Nanobody variants against chromophore lyase CpcS/CpeS

The target is the chromophore lyase CpcS/CpeS from Cyanophyceae.

Target sequence: MSDTPAFPPEEIGAFLRFCAGEWMSLRSEFALGEAEAAGHEAGEGDEWHSSERGELVVTFLEPAAGHGPGGLRVGPRNSPQRELHFSSDGRFSSGAAGTPAEATLLEGEWELWPDGSLELRLQQEGREVRERIWFTKPNLRLRSTVERQGDGSPERASFSSEIRRVSRPAAGS

Starting nanobody, with both chains numbered sequentially: QLQLVESGGGLVQAGGSMRLSCAASRNIDFLVMGWHRQAPGKQRELVAKIQDTSTDYADSVKGRFTISRDNTKNTVYLQMNSLKVEDTAVYYCAALDLLTMLYYWGQGTQVTVSS

Predicted structure:
């Protein structure tokens, strides 16, 4: 309970184990493309930005026998989950939990940078998504994601601030 | 949260046609939309997907199935022509938000192709 991995995590397996927990998440999303340009006119929408608060449950998945860094099962409590599976060669896959991986498999690349951030890169149908994940403190995680069109221009972005829920005595709820 | 509701399934004779619809509870402009199917005793497989105007199909349905979307109605369609008995399955609408890597699934609709 009080024993946590060394901080900051220095390799991918340790990073993934450090992700495990229950997190209170505040996520902001931004529309960056033509909708933002249209916002110069009177009556521009306020839909260039939105925020959502919620709980995120992250479970570490042990690697298959003798193989790889492991994975994560991620999602809101009592909602559909996704699974990420990481390989030592810098690749990862992402799919819906409880669905065969091949049928919903997305594949991308991961890199753990010297600054302690994990980068996930994924391309799908000419779009690119890059996400950075890092811990500023053992119980504070940040995530930044940018989705770009095929010409490289940014289309959407998000930023999440997540605080780990630590163990509490039962309070009746 | 994104909810997906399929409609249009049912019984059809081989060689016939059927159109499935999937209504989304929110804007689908940025989502990869698709149809998957699961035949009895088999794993769920991708049938067709669409992102913007780009479409992709499983080899087994190319030339017979067409996916399309109407973003103003937050709806995705699967037109299925020249149906075969092996197309019998539960068909699921799916949405993927690449920004979050989250999948959303509908409840599924049964398509049964009789010989």
């Amino acid at each position: 309970m009080s024993d946590t991995p060394a901080f900051p995590p220095e390799e991918i397996g340790a990073f993934l184990r450090f992700c495990a927990g229950e997190w209170m998440s505040l996520r902001s999303e931004f529309a960056l493309g033509e909708a933002e340009a249209a916002g110069h006119e009177a009556g521009e929408g306020d839909e260039w930005h939105s925020s959502e608060r919620g709980e995120l449950v992250v479970t570490f998945l042990e690697p298959a026998a003798g193989h790889g860094p492991g994975g994560l099962r991620v999602g809101p409590r009592n909602s559909p989950q996704r699974e990420l599976h990481f390989s030592s060669d810098g690749r990862f896959s992402s799919g819906a939990a409880g669905t065969p991986a091949e049928a919903t498999l997305l594949e991308g690349e991961w890199e753990l940078w010297p600054d302690g951030s994990l980068e996930l890169r994924l391309q799908q149908e000419g779009r690119e998504v890059r996400e950075r994940i890092w811990f500023t403190k053992p119980n504070l995680r940040l995530r930044s994601t940018v989705e770009r069109q095929g010409d490289g221009s940014p289309e959407r972005a998000s930023f999440s601030s997540e605080i780990r829920r630590v163990s509490r005595p039962a309070a009746g709820s | 949260q994104l909810q997906l509701v399929e409609s249009g399934g049912g019984l059809v004779q081989a060689g016939g046609s059927m159109r499935l619809s999937c209504a989304a509870s929110r804007n689908i402009d940025f989502l990869v939309m698709g149809w998957h199917r699961q035949a009895p005793g088999k794993q769920r497989e991708l049938v067709a997907k669409i992102q913007d105007t780009s479409t992709d199909y499983a080899d087994s349905v190319k030339g017979r199935f067409t996916i399309s979307r109407d973003n103003t109605k937050n709806t995705v369609y699967l037109q299925m022509n020249s149906l075969k008995v092996e197309d019998t399955a539960v068909y699921y609408c799916a949405a993927l938000d690449l920004l979050t890597m989250l999948y959303y699934w509908g409840q599924g609709t049964q398509v049964t192709v009789s010989s």

All structures and binding outcomes here are computed predictions, not measurements.

The first round pairs Q51N with L99G and is likely a wash, so the starting design remains the running best. In CDR2, N51 keeps contact with target E125 but no longer reaches R127. In CDR3, L99 lies against target E29, T145, R156, A157 and S158, whereas glycine makes a backbone hydrogen bond to target E147. The binder also shifts, which may help offset the lost packing.

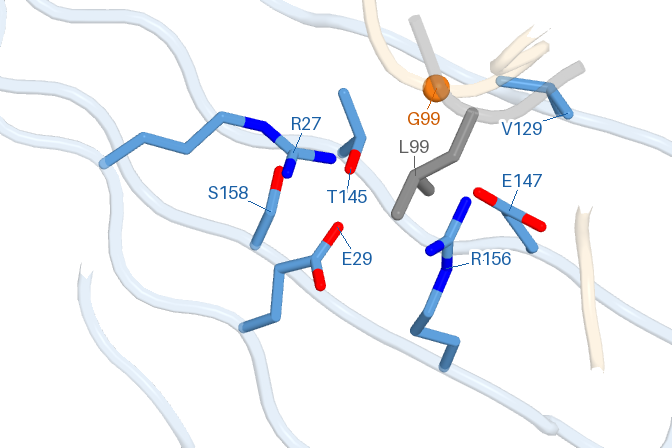
L99G near target E29, T145, E147 and R156, with the old side chain gray, the new residue orange and the target's residues blue. The close-ups each come from a single predicted structure, whose polar contacts are dashed; the text follows the consensus of the predictions, so the two can differ.

Scoring of the CDR3 replacement T100E places its predicted binding far above the running best, and it is carried forward. Both residues hydrogen bond through the backbone to target R82, and glutamate actually brings a like charge near target E29. The gain may come from adjustments elsewhere: binder Q1, F30 and L98 pick up target Q81, A31 and V129, respectively, although binder Q51 leaves target E125 and binder L98 leaves target Q124.

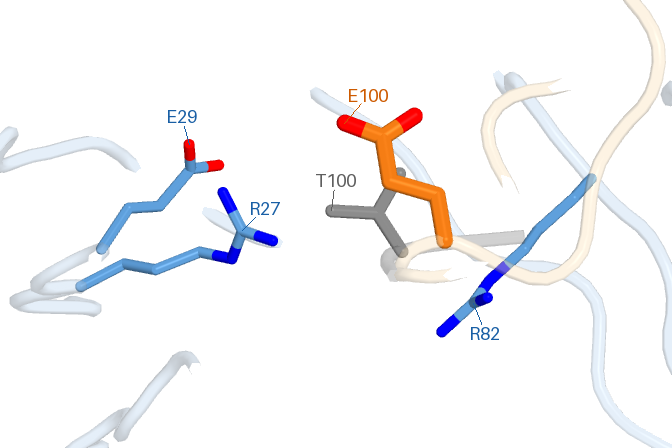
T100E with target R27, E29 and R82.

It seems that M101T, one position along, is very unfavorable to predicted binding. Methionine sits in a hydrophobic cluster of target F92, L120, L122 and V129, with a backbone hydrogen bond to S94. Threonine trades all this for a hydrogen bond to target R82, and is probably too short and polar to fill the site.

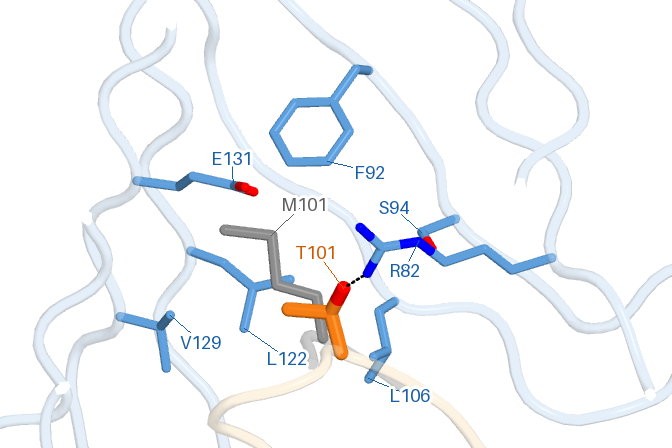
M101T with target R82, F92, S94, L122 and V129.

Should M101I be adopted, the target is expected to be held more weakly. Isoleucine preserves methionine's contacts and adds target E131, while binder F30 loses target A31. With so much retained, the cause is uncertain, but a stiff, branched side chain may fit less comfortably than flexible methionine.

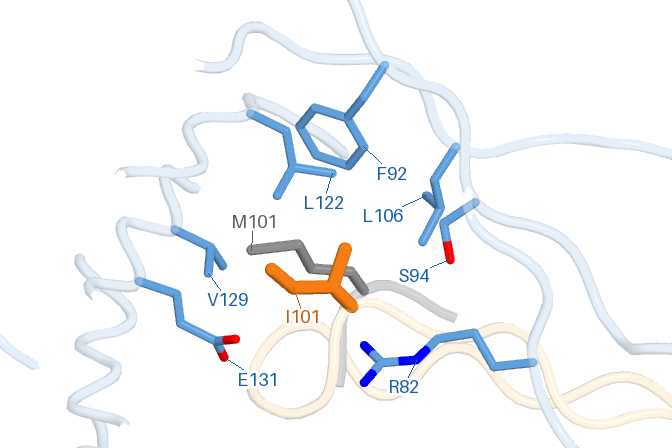
M101I with target F92, L122, V129 and E131.

Next to the running best, the variant with K49D and L98W is predicted to bind far worse. In CDR2, K49 forms a salt bridge with target E125, and in CDR3, L98 rests on target R127, E128, V129 and E147. The variant cannot be placed reliably on the target. Charge repulsion and crowding by tryptophan are both plausible, and this round cannot separate them.

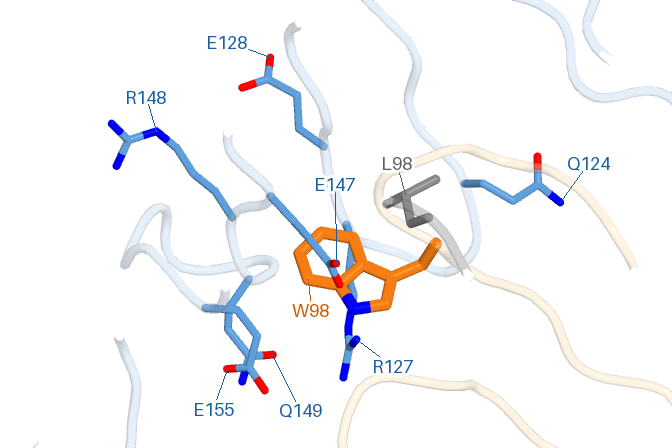
L98W laid onto the earlier design's pose, near target R127, E128 and E147.

M101L is likely a large setback. Although leucine is hydrophobic and about methionine's size, it loses the target's F92 cluster and the bond to S94, making only a backbone hydrogen bond to target R82. Taken with threonine and isoleucine, this suggests that the site selects for shape as well as hydrophobicity.

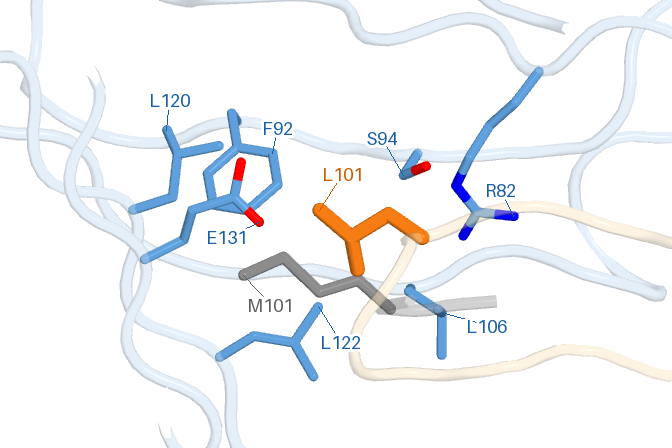
M101L with target R82, F92, S94, L120 and L122.

Scoring of Q51L with L102D puts predicted binding far below the running best. Binder Q51 leans on target R127, and L102, in CDR3, covers target R82, G95 and A96. After the replacements, no dependable binding arrangement emerges. Burying aspartate may be costly even beside an arginine, but the change at binder position 51 could also contribute.

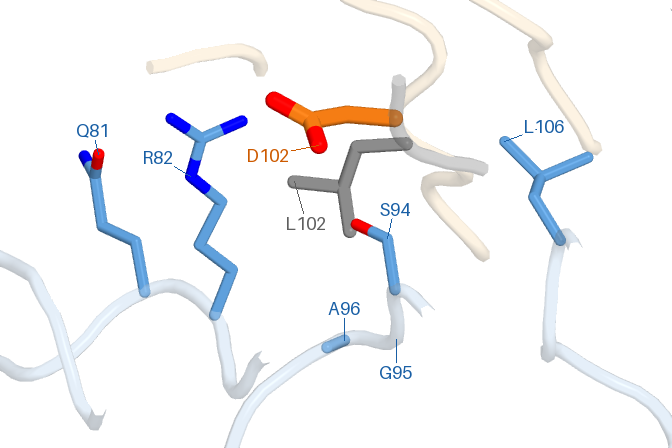
L102D laid onto the earlier design's pose, near target R82, G95 and A96.

It seems that Y103R, also in CDR3, strongly harms predicted binding. Tyrosine does two jobs, laying its ring against target L106 and hydrogen bonding to target E125. Arginine might in principle pair with that glutamate, but the variant finds no convincing placement, perhaps because it lacks the ring's packing surface.

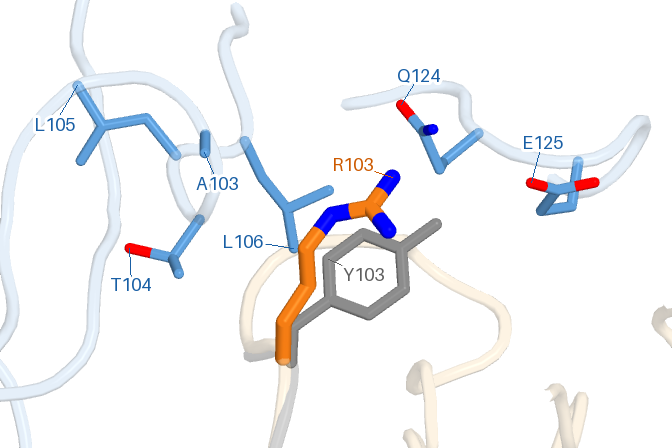
Y103R laid onto the earlier design's pose, near target T104, L106 and E125.

Should L31D and D97S be adopted together, the target is predicted to be held about equally tightly, so neither is kept. In CDR3, D97 forms a salt bridge with target R156 while sitting near the like-charged target E147, and serine only grazes the arginine. In CDR1, binder position 31 goes from grazing it to forming the salt bridge. The changes may cancel because target R156 keeps an acidic partner either way.

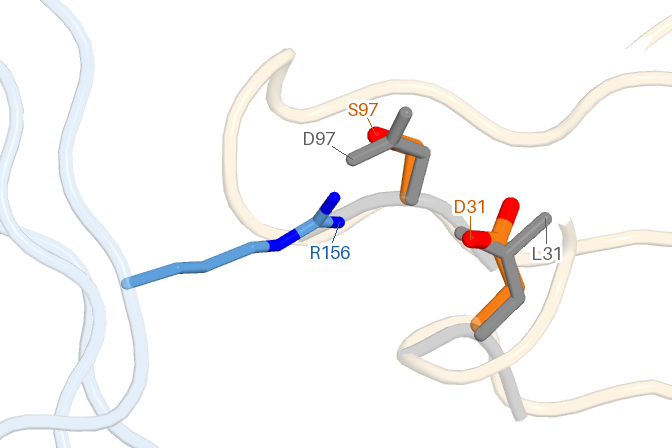
L31D and D97S with target R156.

Next to the running best, the L99V variant has far worse predicted binding. Leucine spans the target's surface around T145 and R156, whereas the valine variant has no trustworthy pose. Lost bulk alone is a poor explanation, since glycine is tolerated here alongside Q51N. Valine branches close to the backbone and may prevent an adjustment that glycine allows.

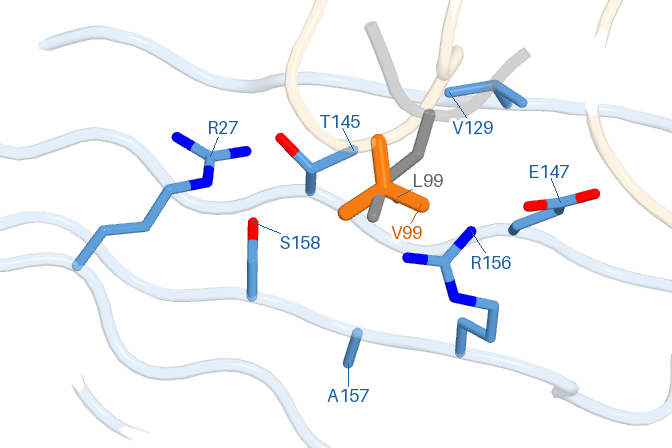
L99V with target T145, E147, R156, A157 and S158.

Combining Q51N with M101L is likely a major step backward. Binder N51 exchanges contact with target R127 for a hydrogen bond to E125. Binder L101 touches target R82 and L122 and makes backbone hydrogen bonds to R82 and S94, but misses F92, L120 and V129. Since M101L alone also fares badly, losing methionine is probably enough to explain this round.

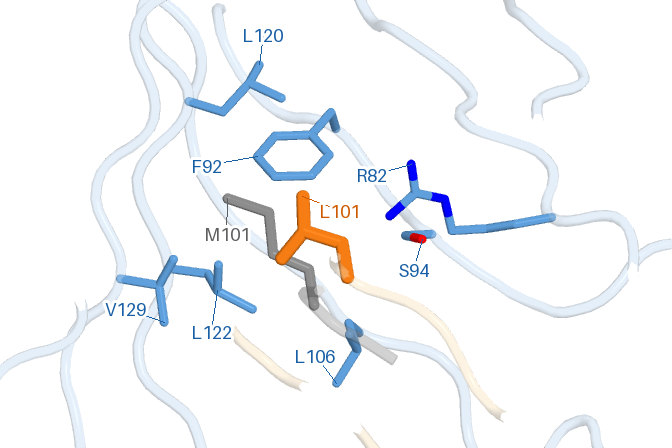
M101L with target R82, F92, S94, L122 and V129.

Scoring of F30D, in CDR1, places it below the running best in predicted binding. Phenylalanine lies across target A31, E155 and R156. Aspartate retains only the arginine contact and approaches the like-charged target E36. Binder E100 gains a salt bridge with target R27, but that apparently does not make up for the smaller footprint and possible repulsion.

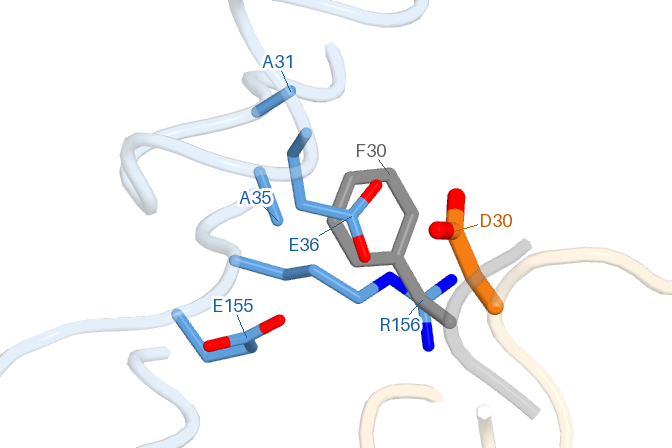
F30D with target A31, E36, E155 and R156.

It seems that V32S and Q51Y together are favorable to predicted binding, and both join T100E in the running best. In CDR1, serine turns valine's simple contact with target E125 into a hydrogen bond, a natural match for a carboxylate. Tyrosine keeps target R127 and extends to target Q149, touching and hydrogen bonding to it. Binder E100 also gains a salt bridge with target R27. The credit belongs to the pair, since neither replacement is tried alone.

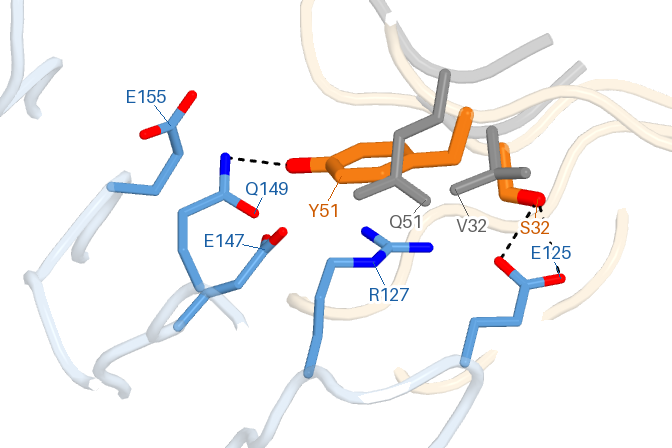
V32S and Q51Y with target E125, R127 and Q149.

With D52K adopted in CDR2, the target is predicted to be held more tightly, and the replacement is carried forward. Binder D52 pairs with target R127 in the starting design but has no consistent partner in the running best. Lysine, longer and oppositely charged, forms a salt bridge with target E155, which probably accounts for the gain.

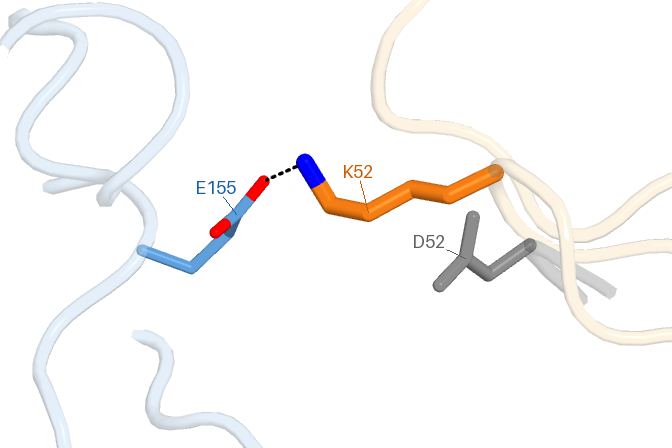
D52K with target E155.

Next to the running best, the Y51S variant is predicted to bind worse, so tyrosine stays. By now its steady contact is with target R127 alone, and serine holds on to nothing. Binder L99 also loses a backbone hydrogen bond to target E147. The ring therefore seems useful in its own right, plausibly as a broad surface for the arginine to lie against.

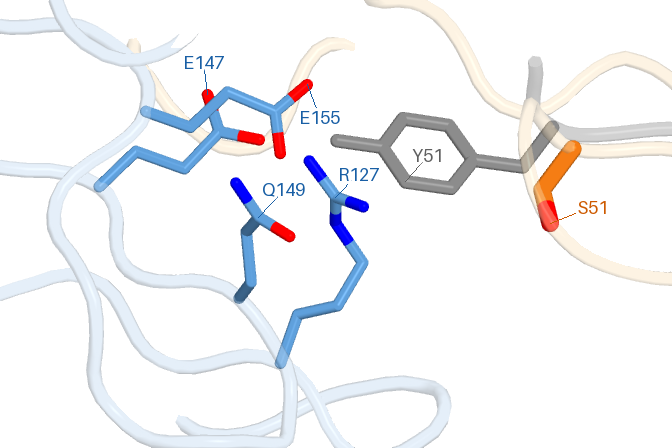
Y51S with target R127, E147 and Q149.

The best design overall carries V32S, Q51Y, D52K and T100E. It is predicted to bind far better than the start, and its interface is modeled with confidence.

Final nanobody: QLQLVESGGGLVQAGGSMRLSCAASRNIDFLSMGWHRQAPGKQRELVAKIYKTSTDYADSVKGRFTISRDNTKNTVYLQMNSLKVEDTAVYYCAALDLLEMLYYWGQGTQVTVSS

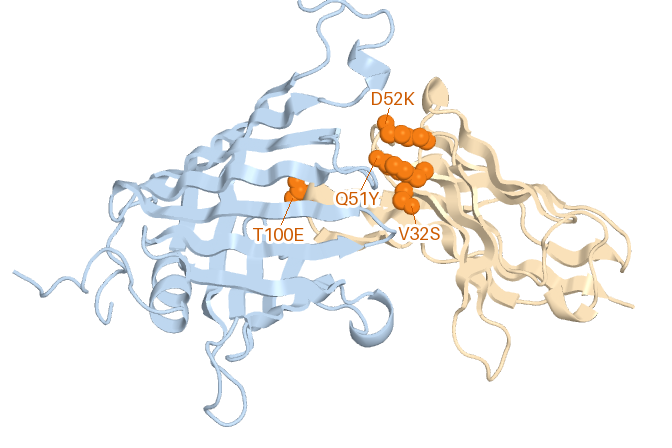
The whole final complex, with the target pale blue, the binder pale orange and the side chains changed by V32S, Q51Y, D52K and T100E as orange spheres.

Against this target, the predictions favor an interface carried mainly by CDR3. Methionine at binder position 101 suits the target's F92, L120, L122 and V129 cluster better than isoleucine, and far better than leucine or threonine. Glutamate at binder position 100 brings a large gain and ultimately pairs with target R27. The binder's tyrosine at 103 and leucine at 99 are strongly preferred to arginine and valine, respectively. Its leucines at 98 and 102 also look worth keeping, though the evidence against tryptophan and aspartate there comes only from paired replacements.

Around that core, the predictions favor aromatic rings at binder positions 30 and 51, a lysine at 52 facing target E155, and, alongside binder Y51, a serine at 32 to hydrogen bond with target E125. An acidic partner for target R156 can apparently come from either binder position 97 or 31. They disfavor trading a well-seated hydrophobic or aromatic side chain for a small polar or charged one, even when an opposite charge lies nearby, and they caution that seemingly conservative replacements in CDR3 can be very costly.